Engineer: The target is the DUF4178 domain-containing protein from Salacisavirus pssm2: MGTRSRIGLQLEGQIISVYHHWDGYPEWLGVTLNKKFNTREKVEELIDGGDMSSCDSEYGWDYNYINGDEVKREVSAPTYYSERGEDCPPKISESITEYLDQTERTDGEYAYLFDNGEWTCYEIGQYKHGGVKGKILDIPAEFPARMAF

The starting minibinder is: MTPAEERALLLEALEILLEEFPDFRPEINDDGSVDIYIDDGPAPPPPVRLGPDGTVEQLFDIIRRYSPYQADRLAARVIERRAAQ

Folding the sequences together gives this model.
Amino acid sequence: MGTRSRIGLQLEGQIISVYHHWDGYPEWLGVTLNKKFNTREKVEELIDGGDMSSCDSEYGWDYNYINGDEVKREVSAPTYYSERGEDCPPKISESITEYLDQTERTDGEYAYLFDNGEWTCYEIGQYKHGGVKGKILDIPAEFPARMAF
Amino acid sequence: MTPAEERALLLEALEILLEEFPDFRPEINDDGSVDIYIDDGPAPPPPVRLGPDGTVEQLFDIIRRYSPYQADRLAARVIERRAAQ
Repeated sequence: MGTRSRIGLQLEGQIISVYHHWDGYPEWLGVTLNKKFNTREKVEELIDGGDMSSCDSEYGWDYNYINGDEVKREVSAPTYYSERGEDCPPKISESITEYLDQTERTDGEYAYLFDNGEWTCYEIGQYKHGGVKGKILDIPAEFPARMAF
Repeated sequence: MTPAEERALLLEALEILLEEFPDFRPEINDDGSVDIYIDDGPAPPPPVRLGPDGTVEQLFDIIRRYSPYQADRLAARVIERRAAQ
């Protein structure tokens, strides 16, 4: 089950983007982006931190590992690999086609792009099963209901 | 639920986890304990151990720490597979 994605921002002629490790699904990451990272300034700040394990969400899953130790965080915030001492800066792509290819090369199933004040979600892997690479998916308005077990 | 039924449910959940959830790789030890290796990217955490009398509830608690979404999906898959029996 693929969970990987990239989070991107449209610049003048380029896209700047970062890797996102956990739950890149539109009903999870997409909802988070729409609710919390919905201005250019907020998106710039999000991406400036570099590659990330997880993005801030309303569910507040604030556990992280720093130098092998579990750290409970009091404030919901993105969890960046740079906080673990890893050098994972943002990447540049020269076009949407290159951005989608870059997302695929890092095992991403979803690519998110912020442009003109809006997030778009692109699906990567379905073209290999009769779909279209970069098919635009809807981002739901709300997080899914929890399933108890 | 009897202890045998609890263990059977746990083992079914672990099988689905191994088959369908690559971020969580369970390994069952000879004493019945389970080590869960978690792919959290660079510098990952050490494996989380579920004791030999561990429960399915404890497994889901571990998964929810990293991915509430995947915990919900695992639950749906376990329910679906058992309904097909």

Analyst: Every structure and binding effect here, however plausible, is computed rather than measured.

Engineer: What does Ile38→Pro + Arg73→Trp do to the binder? Ile38 rests against target Trp22, and Arg73 grazes target Tyr25.

Analyst: Predicted affinity is far lower, and no reliable complex emerges. Proline may disrupt the strand that meets target Trp22, though either mutation could be responsible.

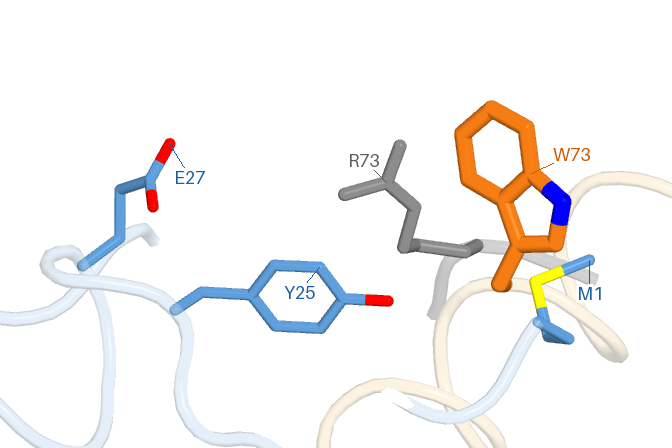
Arg73→Trp near target Met1, Tyr25 and Glu27, with the old side chain gray, the new one orange and target residues blue. Dashes in these pictures mark polar contacts in a single prediction; the text goes by what most predictions agree on, which may be fewer bonds.

Engineer: And Asp23→Tyr? This loop aspartate hydrogen-bonds to target Thr3, salt-bridges Arg4 and touches Trp22.

Analyst: It is computed to be unfavorable. Tyrosine lies against target Arg4 and Trp22 but loses both polar links, suggesting that the negative charge matters.

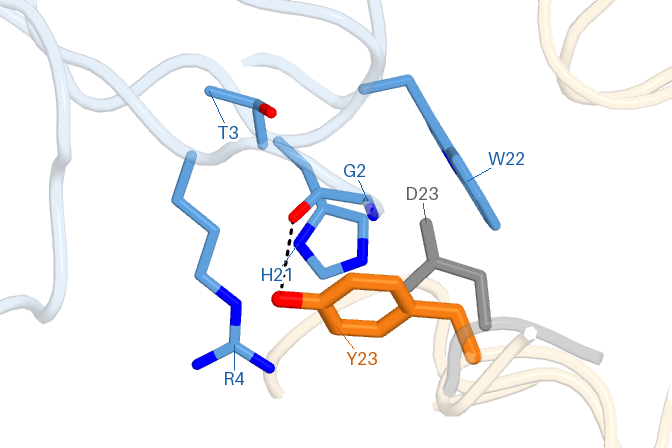
Asp23→Tyr with target Thr3, Arg4 and Trp22.

Engineer: What about Gly41→Tyr, in the loop skimming target His21, Tyr81 and Arg84?

Analyst: That candidate is a poorer predicted binder. Its backbone hydrogen-bonds to target His21 and Tyr81, but the binder shifts and its Asp39 loses a salt bridge to target Arg4. The ring may need too much room.

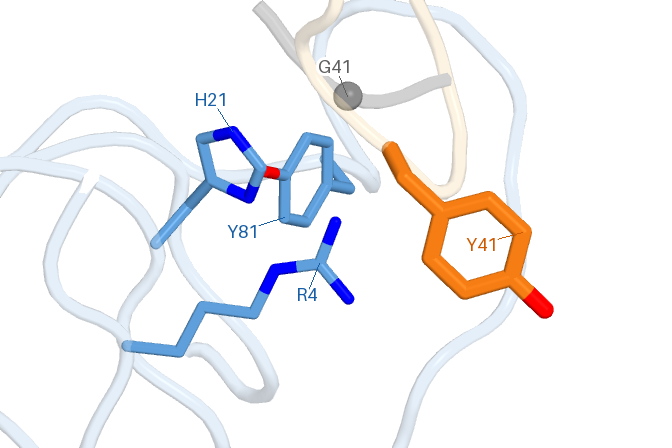
Gly41→Tyr with target Arg4, His21 and Tyr81.

Engineer: Take Asp39→Glu + Asp40→Pro. Asp39 engages target Arg4 and His21, while Asp40 bonds to target Trp22, Ser53, Tyr81 and Arg84.

Analyst: The pair is computed to be strongly unfavorable, leaving the docking uncertain. Proline removes a well-connected carboxylate and glutamate lengthens another, so both plausibly disturb this polar network.

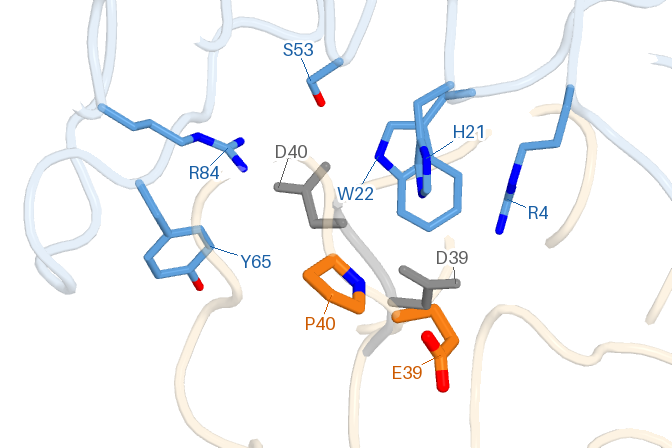
Asp39→Glu + Asp40→Pro laid onto the earlier pose, with target Arg4, Trp22, Ser53 and Arg84.

Engineer: How does Phe21→Tyr + Tyr69→Phe fare? Phe21 has no lasting target contact. Tyr69 hydrogen-bonds to target Glu27 and touches Asp23, Tyr25, Trp28 and Pro144.

Analyst: Predicted affinity is lower. In a shifted pose, Tyr21 meets target Met1, and Phe69 meets target Tyr25, Trp61 and Met147. Losing the hydroxyl's bond to Glu27 may contribute.

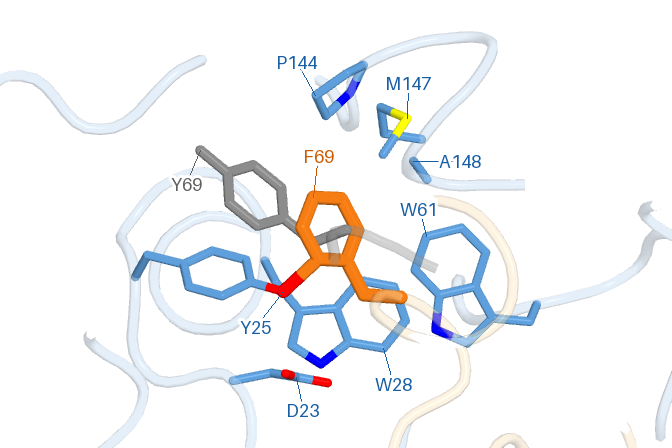
Tyr69→Phe with target Tyr25, Trp28, Trp61 and Met147.

Engineer: And Phe21→Arg alone, at that same noncontacting loop position?

Analyst: This is a much poorer predicted binder, with no dependable placement. Target contacts don't explain it; phenylalanine may support the binder's own fold.

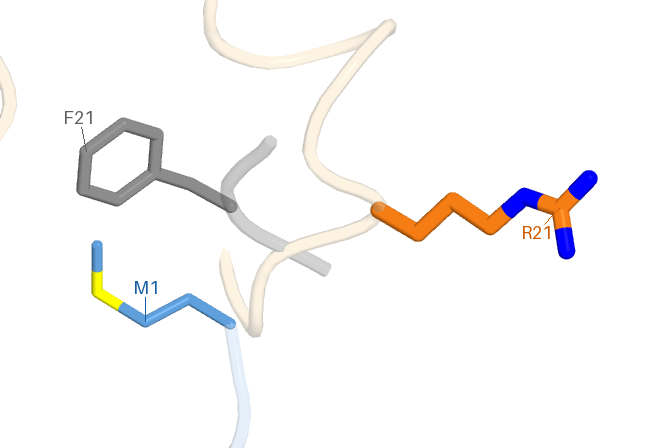
Phe21→Arg laid onto the earlier pose, near target Met1.

Engineer: What happens with Phe24→Glu, where a strand residue leans on target Trp22?

Analyst: The mutation is computed to be unfavorable. Glutamate hardly reaches the tryptophan, probably a poor substitute for a broad nonpolar ring.

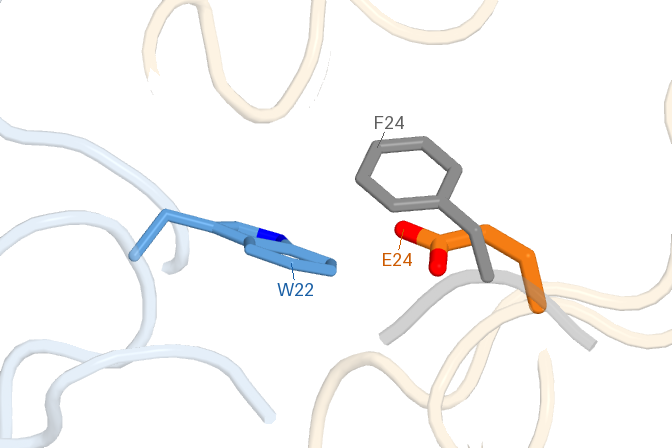
Phe24→Glu beside target Trp22.

Engineer: Consider Phe24→Val + Tyr66→Trp. Both original rings touch target Trp22.

Analyst: Predicted affinity is lower than the current lead's. Trp66 keeps that contact, but Val24 loses it. This fits a need for reach at position 24, although the two effects can't be separated.

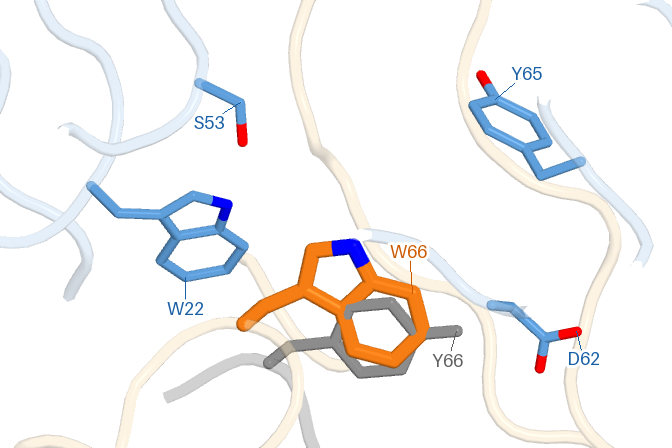
Tyr66→Trp with target Trp22, Ser53 and Tyr65.

Engineer: What about Glu20→Lys + Arg73→Val? These helix residues brush target Met1 and Tyr25, respectively.

Analyst: The result is a poorer predicted binder. Lys20 finds no stable partner, while Val73 touches target Met1. The pose moves and binder Arg65 loses its salt bridge to target Glu70, perhaps costing more than the new contact offers.

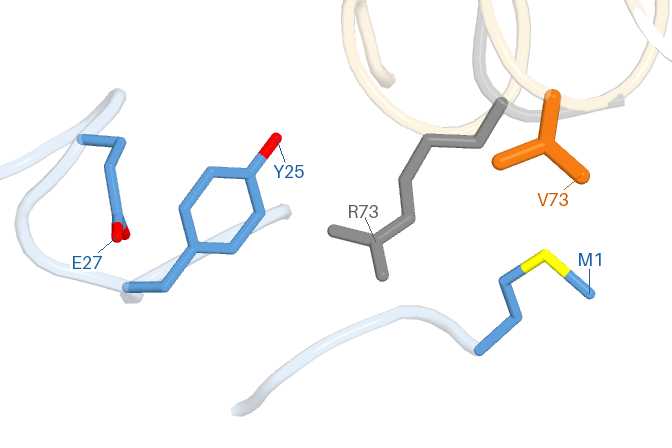
Arg73→Val with target Met1, Tyr25 and Glu27.

Engineer: And Pro42→Ile? The proline sits against target Tyr81 and Glu86, its backbone bonded to Arg84.

Analyst: Predicted affinity comes out lower. Isoleucine touches target Tyr19, Asp51, Tyr81 and Cys88, but the binder shifts, breaking the link between its Asp39 and target Arg4. Proline's rigidity may hold this loop in register.

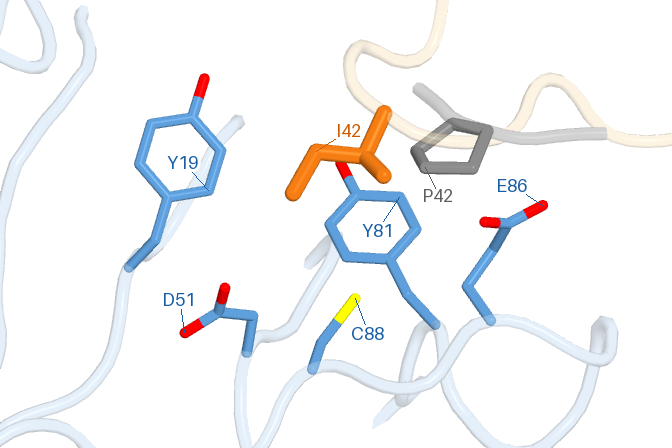
Pro42→Ile with target Tyr19, Asp51, Tyr81 and Cys88.

Engineer: How about Gly41→His + Ala43→Asp? Gly41 skims target His21, Tyr81 and Arg84, and Ala43 lightly touches target Arg84 and Glu86.

Analyst: They are computed to be very unfavorable, without a trustworthy bound arrangement. Histidine may crowd the loop, and aspartate may repel target Glu86.

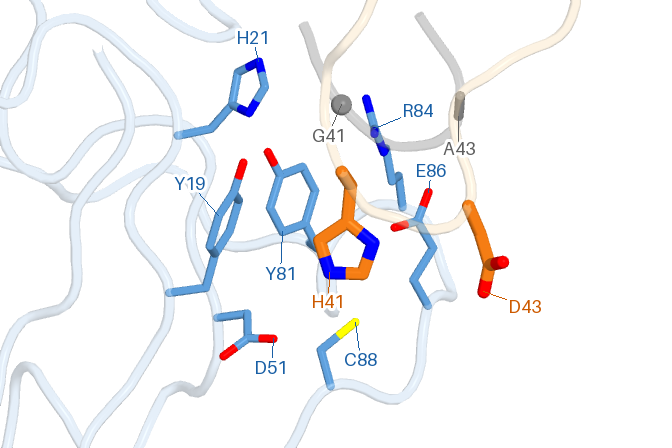
Gly41→His + Ala43→Asp with target His21, Tyr81, Arg84 and Glu86.

Engineer: Take Ser67→Arg + Ala76→Arg. Ser67 touches target Trp22 and hydrogen-bonds to the target's Asp23, while Ala76 contacts target Met147.

Analyst: Predicted affinity is much lower, and the binder finds no convincing position. Long charged side chains may not fit where these small ones sit.

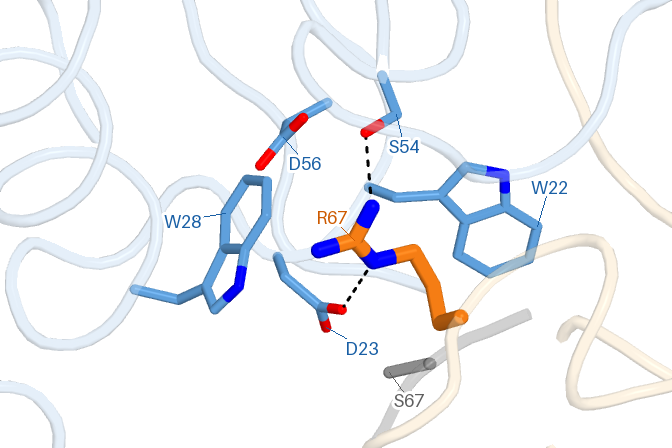
Ser67→Arg with target Trp22, Asp23 and Trp28.

Engineer: What of Pro42→His + Tyr66→Ala? Pro42 meets target Tyr81, Arg84 and Glu86, and Tyr66 lies against target Trp22.

Analyst: This candidate is a far poorer predicted binder, with an unresolved pose. It gives up both loop rigidity and an aromatic contact, and either loss could matter.

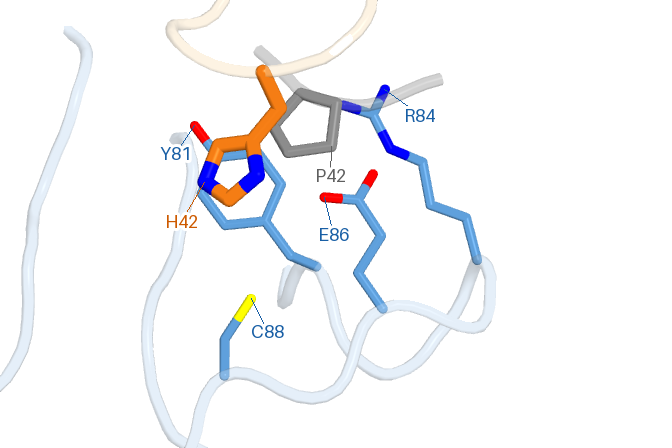
Pro42→His with target Tyr81, Arg84, Glu86 and Cys88.

Engineer: And Ala43→Lys + Ile79→Lys? Ala43 grazes target Arg84 and Glu86, while helix residue Ile79 rests on target Phe149.

Analyst: Predicted affinity is higher, so this becomes the current lead. Lys43 lies against target Glu86 and bonds to Arg84 through its backbone, while Lys79 has no persistent contact. Positive charge near Glu86 may help, but neither mutation is isolated.

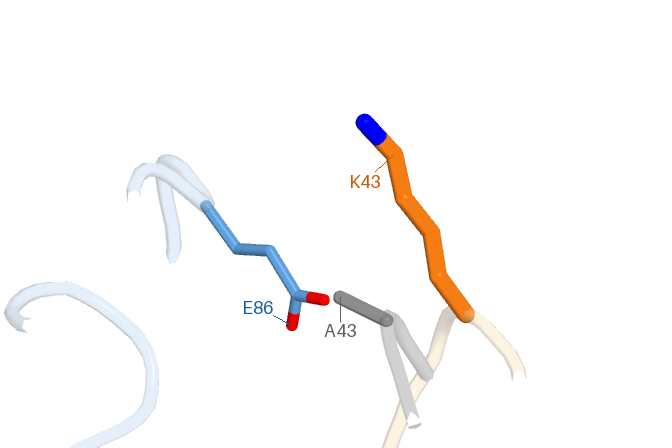
Ala43→Lys near target Glu86, with the old binder laid onto the new pose.

Engineer: With both lysines in place, what does Glu57→Lys do? This helix residue makes no regular target contact.

Analyst: It is computed to be unfavorable. Lysine finds no partner either, and although contacts appear elsewhere, they don't explain the result.

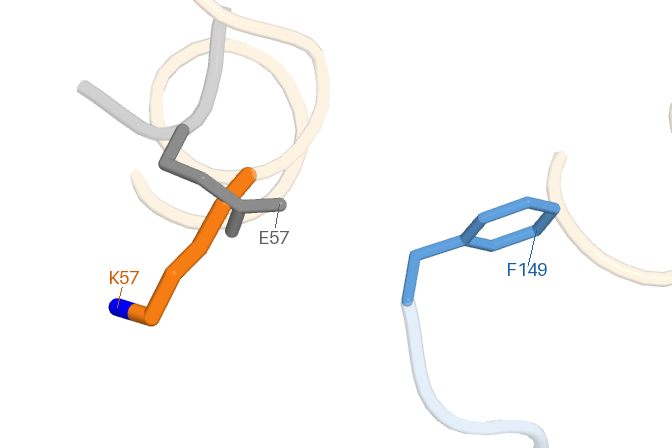
Glu57→Lys with target Phe149.

Engineer: What about Pro45→Arg? In the current lead, this loop proline just brushes target Arg84.

Analyst: That gives a better predicted binder and is carried forward. Arginine only skims target Trp61, Tyr65 and Arg84, so the contacts offer no clear reason.

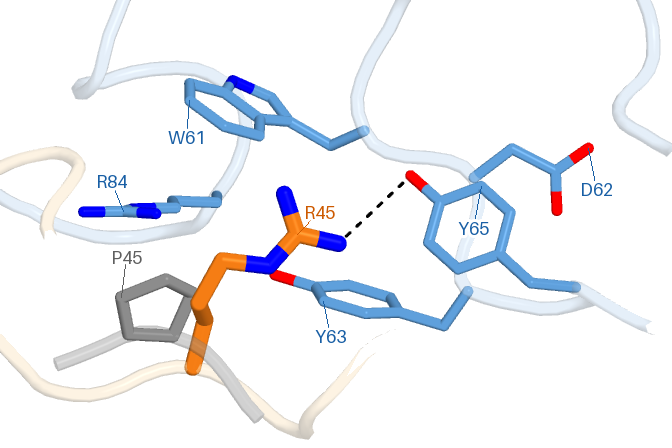
Pro45→Arg with target Trp61, Tyr65 and Arg84.

Engineer: And Asp23→Lys? The binder's aspartate now bonds to target Gly2's backbone, salt-bridges Arg4 and touches Trp22.

Analyst: Predicted affinity is far lower. Lysine keeps the Trp22 contact and bonds to target His21's backbone, but puts positive charge beside target Arg4. Repulsion replacing attraction is the likely cause, consistent with the milder loss from neutral tyrosine.

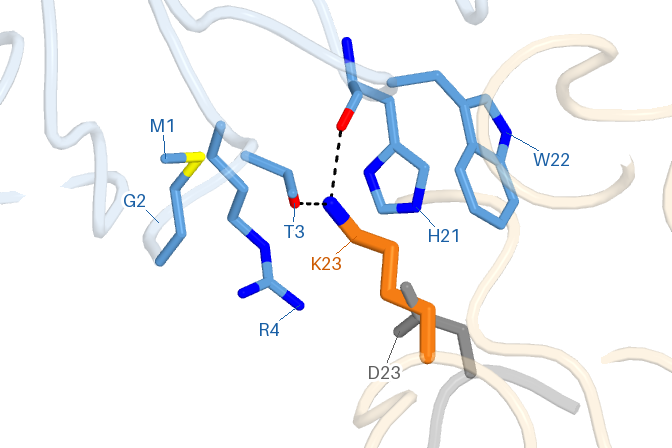
Asp23→Lys with target Gly2, Arg4, His21 and Trp22.

Engineer: How does Ser67→Thr fare, at the loop position touching target Trp22 and hydrogen-bonding to the target's Asp23?

Analyst: It is computed to be favorable and joins the current lead. Threonine keeps both contacts, while binder Arg45 and Pro46 gain contact with target Gly68, and binder Tyr69 with target Phe149. The added methyl may steady the loop while staying compact and preserving the hydroxyl.

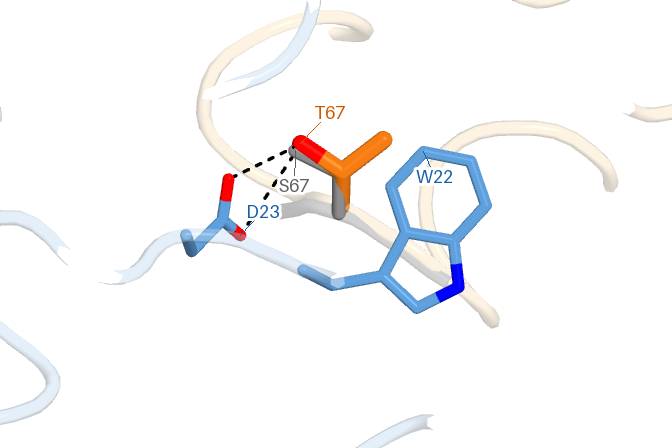
Ser67→Thr with target Trp22 and Asp23.

Engineer: Which design is best overall?

Analyst: The one carrying Ala43→Lys + Pro45→Arg + Ser67→Thr + Ile79→Lys, a far better predicted binder than the start, with a confidently modelled interface: MTPAEERALLLEALEILLEEFPDFRPEINDDGSVDIYIDDGPKPRPPVRLGPDGTVEQLFDIIRRYTPYQADRLAARVKERRAAQ

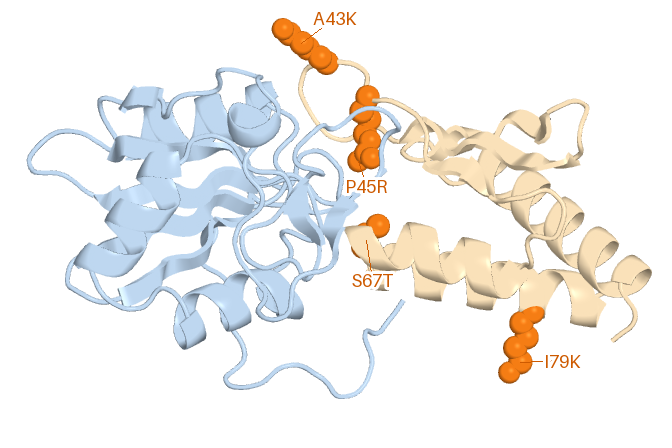
The final complex, with the target pale blue, the binder pale orange and the changed side chains as orange spheres.

Engineer: So what does this target want from a binder?

Analyst: The predictions favor surrounding target Trp22 with aromatic or nonpolar side chains, here binder Phe24, Ile38 and Tyr66. Beside them, position 67 suits a small hydroxyl-bearing residue, threonine over serine, bonded to the target's Asp23.

They also favor acids at binder positions 23 and 39, paired with target Arg4, and binder Asp40 bonded to target Trp22, Ser53 and Tyr81. Binder Gly41 and Pro42 keep the loop compact against target Tyr81. In the best model, binder Lys43 lies by target Glu86, binder Arg45 and Arg65 salt-bridge target Glu70, and binder Tyr69 contacts target Tyr25 and Phe149.

The predictions argue against positive charge facing target Arg4, bulk at binder position 41, replacing binder Pro42 or Phe24, and arginine at binder position 21. New contacts deserve caution too, since every candidate that gains them while shifting the pose is a poorer predicted binder.